Substitutions in a minibinder against a Bacteroidota sigma factor

The target is an RNA polymerase sigma factor from Bacteroidota, or possibly one domain of it. Its binding site is mostly helical and mixes hydrophobic and charged side chains.

Target sequence: MTNKENFEIIYKEYAPAIRKLCLSYTGDPDNADDLVQETFITVWKKLDGFRNDAKLSTWIYRIAINNCLTSMRKKNQHVKKITDSNYIDIPEDSTNEKVQQIDLLYKCISKLKEADRVLITLVLDEKPYEQIAEITGITENNLRVKIHRIKKELTEIFHKYARL

Starting binder, 83 residues: SLEPEIRKKGSELSFAYNLFAPNGLDVDEARELKKKLEEYLEEFKEYKKKGLKELGDKYIKETEENIAVVEEKIKKMEEKLAQ

Here is the predicted structure of the unmutated complex.
């Protein structure tokens, strides 16, 4: 089996899950598609060097998360130039209430520190806490404490900055 | 006017559910979320009685669906605790 055939099998197996992660993290289909592409380019380049120290899935998730963090730094710099307000505005043109409510959640997430965005995004993707701990290197006990504080912070952001 | 009030409650419901219903709840947190959803359900029933039938029916159905999901999560957690 060629390296291209092995990569195609891996891509078919993991790309849907990685796209969900990138979409949940960015809130934007175009940016999510770009991150999926970047992630699997990196997988292609590094697959021969993968040592099996971690599960293949965990390794791919780590690559995807690193690309998300890098992208968010560029996006945060760009967003600061566009946005001068501390308030979170909800587009009134949305006719789909579910889309509007998801946009609000991710706008609240965008007010978090980058590391906290990673953690809450994995929780919202419904990964088991054991897997989140493996991906991030944080113990399950510390993870539970951090997630509790993040959810409290998001609730405060919602009540303080969301215009309803 | 009651319509802005029911819509604000709907937004609070959606935010709370979307944030707290995913993984990471312990059984006590899940029971607390269920109780809060049940309180929203009763409020939406009151708005329906006051004349907001279509919006009331919409939010009642959404809340009942959310409660069902949380109840299933609680059942799975209780089965694990029972060994």
């Amino acid at each position: 089996m060629t390296n291209k055939e092995n990569f195609e099998i891996i891509y078919k197996e993991y790309a849907p899950a990685i796209r969900k992660l990138c979409l949940s993290y960015t809130g934007d289909p175009d940016n999510a598609d770009d991150l999926v592409q970047e992630t699997f380019i990196t997988v292609w380049k590094k697959l021969d060097g993968f040592r099996n120290d971690a599960k293949l899935s965990t390794w791919i998730y780590r690559i995807a998360i690193n690309n998300c963090l890098t992208s968010m730094r560029k996006k945060n710099q760009h967003v600061k130039k566009i946005t001068d307000s501390n308030y979170i505005d909800i587009p009134e043109d949305s006719t789909n209430e579910k889309v509007q409510q998801i946009d609000l959640l991710y706008k609240c997430i965008s007010k978090l520190k980058e590391a906290d965005r990673v953690l809450i995004t994995l929780v919202l993707d419904e990964k088991p806490y054991e897997q989140i701990a493996e991906i991030t290197g944080i113990t399950e006990n510390n993870l539970r404490v951090k997630i509790h504080r993040i959810k409290k912070e998001l609730t405060e952001i919602f009540h303080k900055y969301a215009r309803l | 006017s009651l319509e802005p009030e029911i819509r604000k409650k709907g937004s609070e419901l959606s935010f709370a559910y979307n944030l707290f219903a995913p993984n990471g709840l312990d059984v006590d947190e899940a029971r607390e979320l269920k109780k809060k959803l049940e309180e929203y359900l009763e409020e939406f029933k009151e708005y329906k009685k006051k004349g907001l039938k279509e919006l009331g029916d919409k939010y009642i159905k959404e809340t009942e669906e959310n409660i069902a999901v949380v109840e299933e999560k609680i059942k799975k957690m209780e089965e694990k605790l029972a060994q």

All structures and binding effects here are computed, and none is measured. Each candidate is compared with the parent sequence, meaning the best design so far, which changes only where stated. Substitutions are always in the binder.

Problem 1. In helix 1, binder F20 rests against target K151. Would F20N likely compromise the binder's hold?

Solution. Yes, the predicted hold is far weaker. No reliable bound structure emerges; losing the ring's packing without compensation may be the cause.

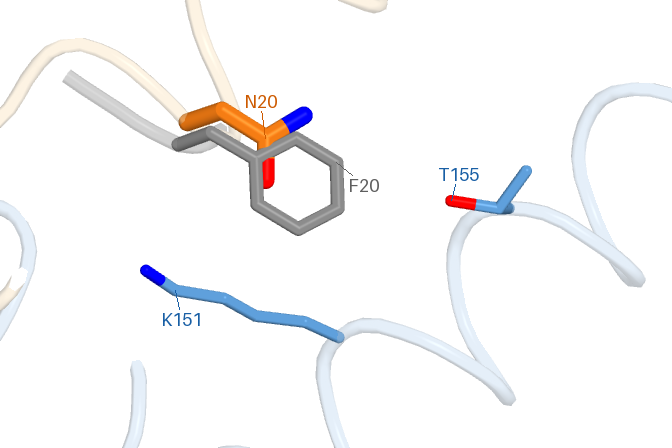
F20N near target K151 and T155, with the old side chain gray, the new one orange and target residues blue. In every panel, a dashed line is a polar contact in that particular model; the text follows the consensus of the predictions, so the two can differ.

Problem 2. In helix 1, binder S14 hydrogen-bonds to target Q101 and L19 touches target K151 and L154. Binder loop residue N23 bonds to the backbone of target E126 and K127. How do S14L, L19W and N23V change affinity?

Solution. They lower predicted affinity sharply, leaving the binder's placement uncertain. Lost hydrogen bonds or tryptophan's bulk could be responsible.

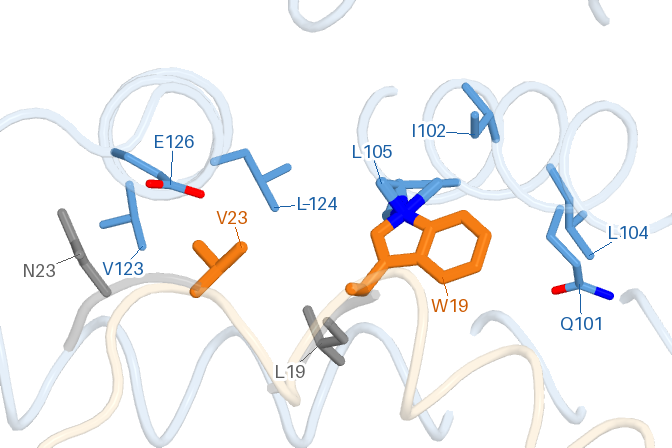
L19W and N23V, with target Q101, L105, L124 and E126.

Problem 3. In helix 3, binder K58 forms a salt bridge with target E97. Would K58R bind any differently from the parent sequence?

Solution. No, predicted binding is essentially the same. Arginine lies against target S94 instead, and binder N18 reaches target I102, so the bridge seems replaceable.

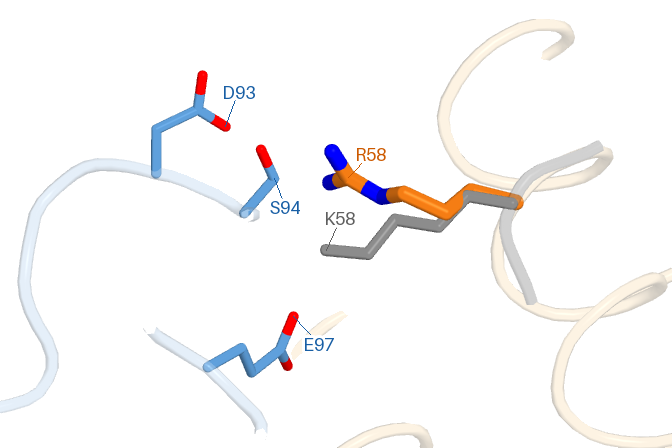
K58R beside target D93, S94 and E97.

Problem 4. In helix 1, binder G10 only grazes target Q101. Would G10Y likely compromise the hold?

Solution. Unlikely; the hold is predicted to tighten greatly. Tyrosine lies against target E97 and Q101, and binder N18 meets target I102. The ring probably covers surface that glycine leaves bare, and may steady the helix. This candidate becomes the parent sequence.

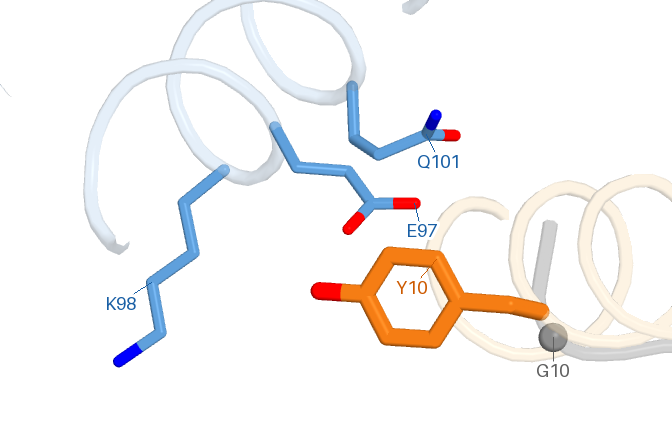
G10Y beside target E97, K98 and Q101.

Problem 5. Binder Y10 touches target E97 and Q101, binder N18 (helix 1) touches target I102, and binder Y59 (helix 3) hydrogen-bonds to E97. How do Y10V, N18S and Y59N change affinity?

Solution. Computed affinity falls steeply. V10 and N59 make no lasting contact, and S18 only brushes target L105 and L124. Binder R7 and S11 lose their links to target E97 and Q101, although binder E29 gains a salt bridge to target K151. Together, the smaller side chains probably reach too little surface.

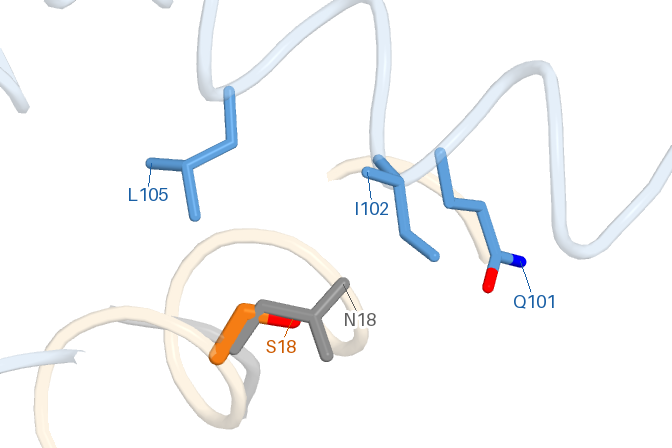
N18S near target Q101, I102 and L105.

Problem 6. In helix 2, binder E32 has no lasting target contact. Would E32D bind any differently?

Solution. No, essentially no change is predicted. Binder N18 slips off target I102, but aspartate keeps the charge and stays off the interface, which probably explains the tolerance.

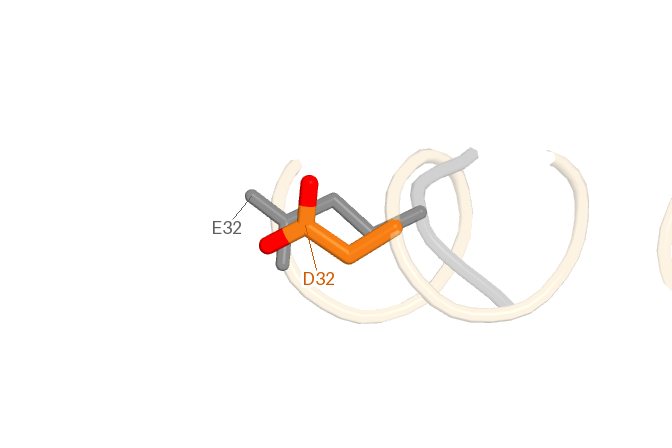
E32D, with no target residue near enough to show.

Problem 7. Binder N18 sits against target I102. Would N18T likely compromise the hold?

Solution. Yes, the modelled hold weakens. Threonine touches target L105 instead. Contacts alone do not explain this, since E32D also loses the I102 contact; threonine's branching near the backbone may suit the helix poorly.

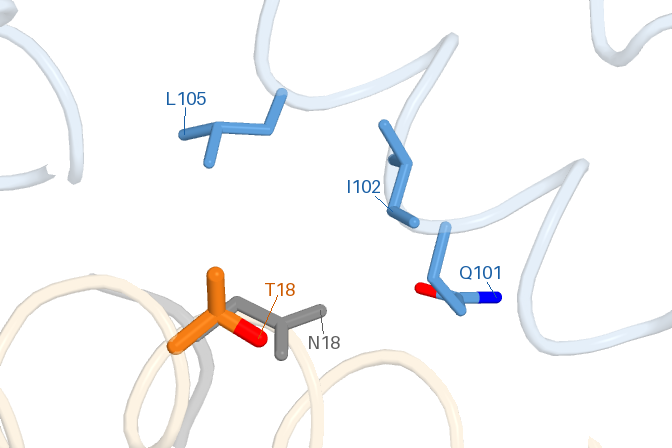
N18T beside target Q101, I102 and L105.

Problem 8. Binder Y10 covers target E97 and Q101. How does Y10E change affinity?

Solution. It lowers predicted affinity. Glutamate hydrogen-bonds to Q101 but brings a negative charge close to E97. Repulsion and lost ring packing probably outweigh the new bond.

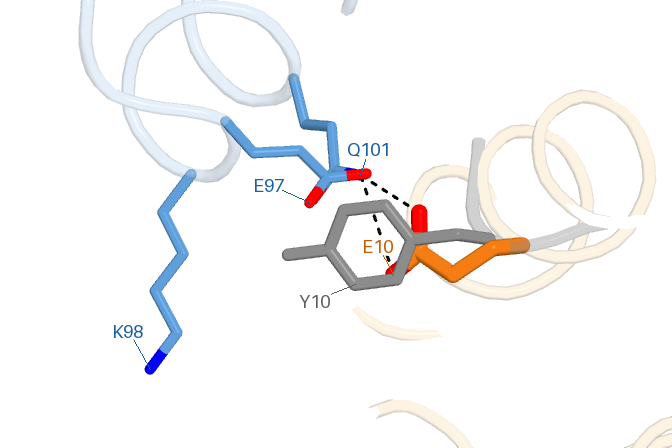
Y10E beside target E97, K98 and Q101.

Problem 9. Binder L19 nestles against target K151 and L154. Would L19M bind any differently?

Solution. No, modelled binding is about equal. Methionine keeps both contacts, though binder N18 and F20 lose their packing. A flexible hydrophobic chain of similar size appears to serve.

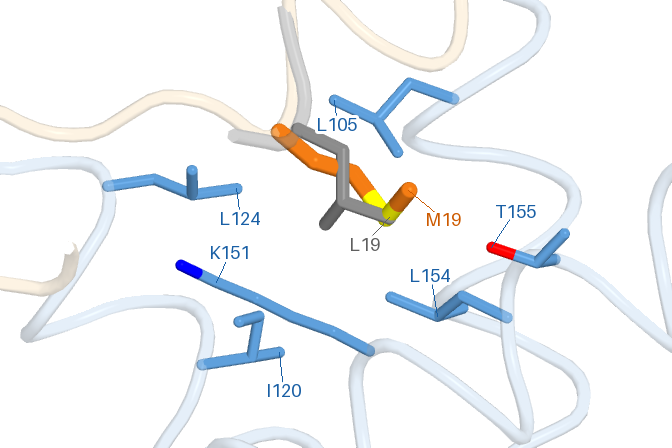
L19M among target L105, I120, K151 and L154.

Problem 10. Binder N18 touches target I102, while binder L19 and F20 share target K151, with L19 also reaching target L154. Would N18M, L19Y and F20Y likely compromise the hold?

Solution. Yes, a severe loss is predicted, with no dependable bound arrangement. Crowding at position 19 is plausible, as the L19W candidate fares similarly, but neither isolates that position.

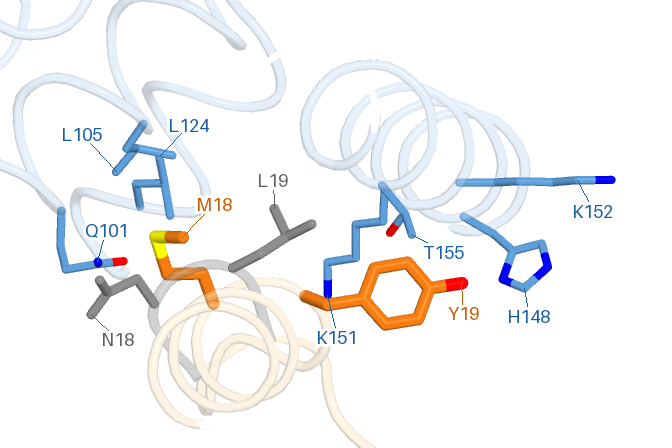
L19Y and N18M, with target Q101, L105, L124 and K151.

Problem 11. Binder L19 contacts target K151 and L154. In the binder's loop, P22 touches target L124 and E126, and N23 bonds to the target backbone. How do L19Q, P22I and N23Y change affinity?

Solution. Expected affinity drops greatly, and the binder cannot be placed with confidence. Polarity at position 19 or a disturbed loop could each contribute.

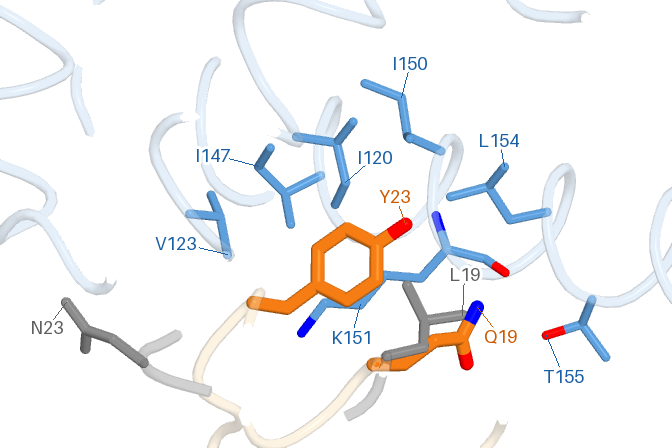
N23Y and L19Q overlaid on the parent's pose, with target V123, I147, K151 and L154.

Problem 12. Binder F20 leans on target K151. Would F20D bind any differently?

Solution. No, predicted binding stays level. Aspartate forms a salt bridge with K151, and binder N23 gains contact with target V123. Charge pairing probably makes up for the ring, which neutral asparagine cannot do.

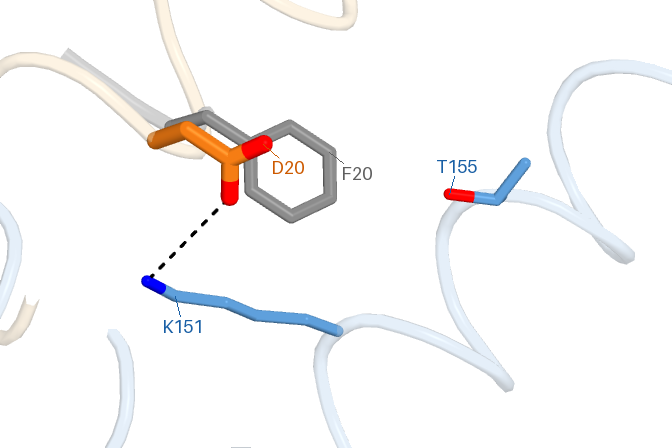
F20D beside target K151 and T155.

Problem 13. Binder Y59 both touches and hydrogen-bonds to target E97. Would Y59E likely compromise the hold?

Solution. Yes, the computed hold is much weaker. Glutamate sits close to E97, probably trading a hydrogen bond for repulsion, and binder N18 leaves target I102.

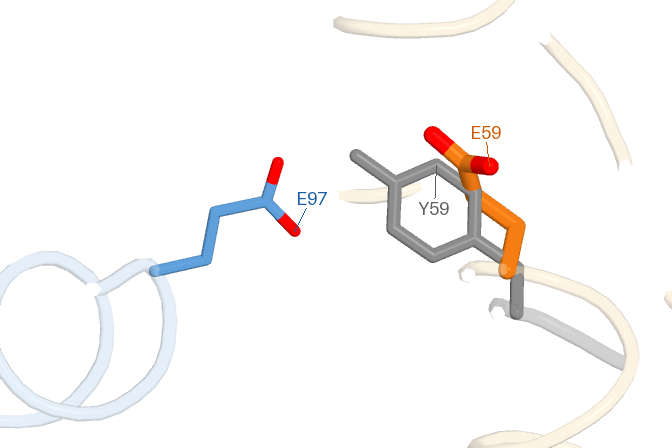
Y59E beside target E97.

Problem 14. Binder N18 touches target I102, binder P22 touches target L124 and E126, and binder E43 (helix 2) has no stable target partner. How do N18L, P22S and E43I change affinity?

Solution. They leave predicted affinity about unchanged. Leucine spans target Q101, I102 and L105, serine keeps only L124, and isoleucine stays off the interface. The backbone of binder N23 gains a hydrogen bond to E126. Gains and losses may cancel.

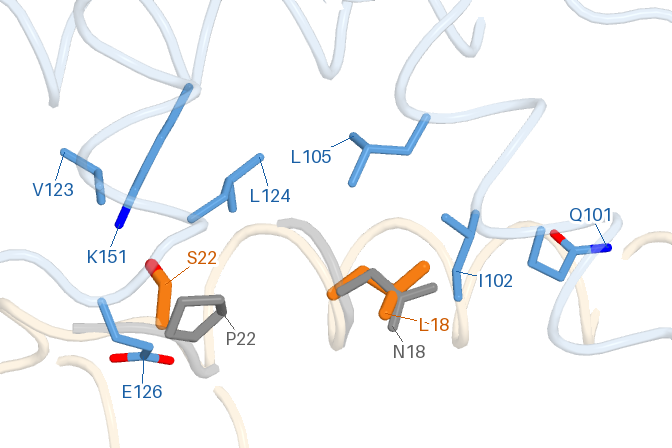
N18L and P22S, with target I102, L105, L124 and E126.

Problem 15. Binder L13 (helix 1) and E32 make no lasting target contact, and binder loop residue G24 skims target Y129. Would L13M, G24Y and E32D together bind any differently?

Solution. Yes, predicted binding is stronger. M13 and D32 stay off the target, and Y24 only brushes target Y129 and K151. Binder N23 gains backbone-mediated hydrogen bonds with target V123 and K151 and shifts its packing from target E126 to V123, while binder N18 leaves target I102. The loop may be better seated, though no single substitution can take credit. All three enter the parent sequence.

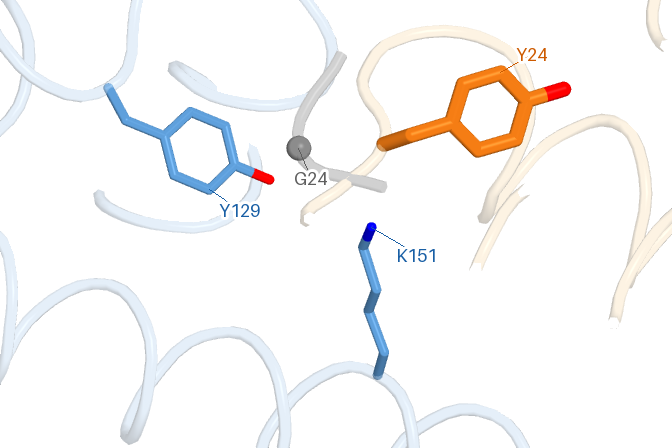
G24Y near target Y129 and K151.

Problem 16. Binder K8 (helix 1) touches target L164, and binder F20 touches target K151. Binder loop residue L25 lies against target Y129, R144, I147 and H148. Would K8R, F20Y and L25M likely compromise the hold?

Solution. Unlikely; the predicted hold stays about the same. Arginine merely grazes target I90, tyrosine keeps K151, and methionine keeps all but Y129. Binder N23 and K58 add contacts with target E126 and S94, respectively. These conservative substitutions probably preserve enough packing.

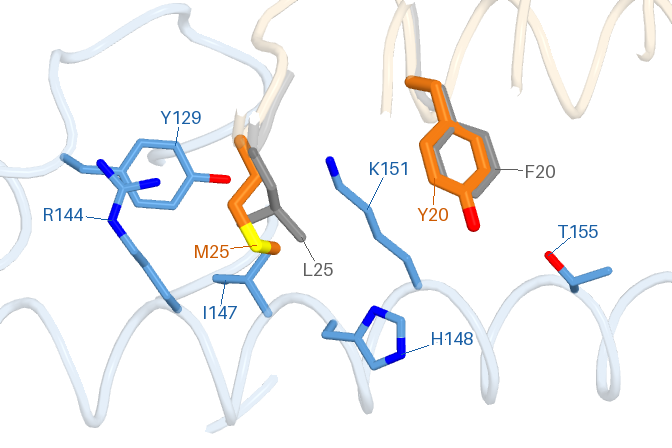
L25M and F20Y, with target Y129, R144, I147, H148 and K151.

Problem 17. Binder P22 rests on target L124. How does P22Y change affinity?

Solution. It lowers modelled affinity. Tyrosine meets target E126 instead, and binder L25 loses target I147, although binder L19 gains target I120. The large ring may displace the loop where the smaller serine fits.

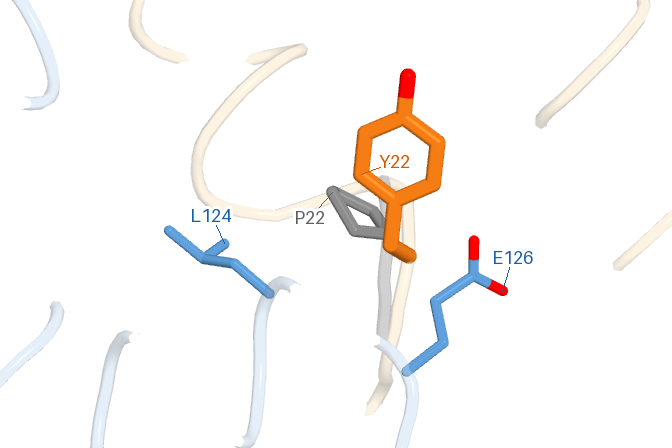
P22Y beside target L124 and E126.

Problem 18. Binder S14 touches target Q101. Would S14E bind any differently?

Solution. No, essentially no difference is expected. Glutamate also lies against Q101, suggesting that this contact accepts either polar side chain.

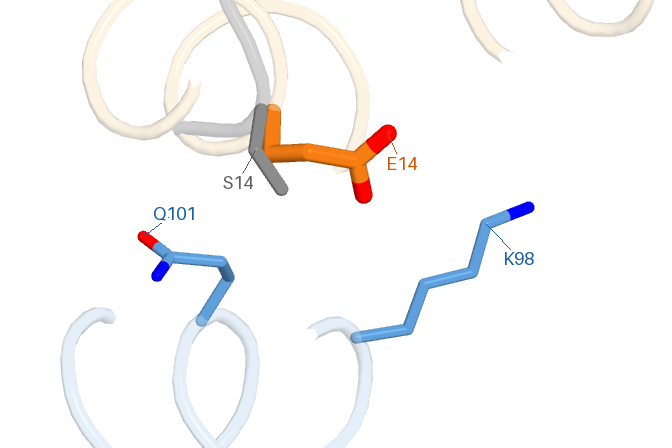
S14E beside target K98 and Q101.

The best design overall is candidate 15, which carries G10Y, L13M, G24Y and E32D and is predicted to bind far better than the start.

Final sequence: SLEPEIRKKYSEMSFAYNLFAPNYLDVDEARDLKKKLEEYLEEFKEYKKKGLKELGDKYIKETEENIAVVEEKIKKMEEKLAQ

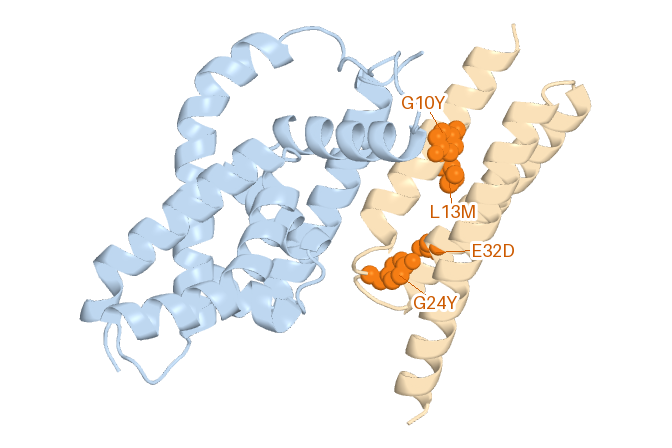
The final complex, with the target pale blue, the binder pale orange and side chains that differ from the start as orange spheres.

Around target E97 and Q101, the predictions favor tyrosines at binder positions 10 and 59, with Y10 the clearest single gain. Binder R7 and K58 pair with E97, whereas glutamate at either tyrosine position is disfavored.

Against target L105 and L154, the modelled interface rests on hydrophobic binder F15, never varied here, and leucine or methionine at 19. Binder position 20 can meet target K151 with an aromatic ring or aspartate, but asparagine fares poorly.

In the binder's loop, the predictions favor a compact residue at 22 over tyrosine, and the best candidates keep N23 bonded to the target backbone and a hydrophobic chain at 25 near target I147. Y24 is supported only alongside M13 and D32. Aromatic or polar residues at 19 and replacements of N23 are best avoided, though that evidence comes only from combined substitutions.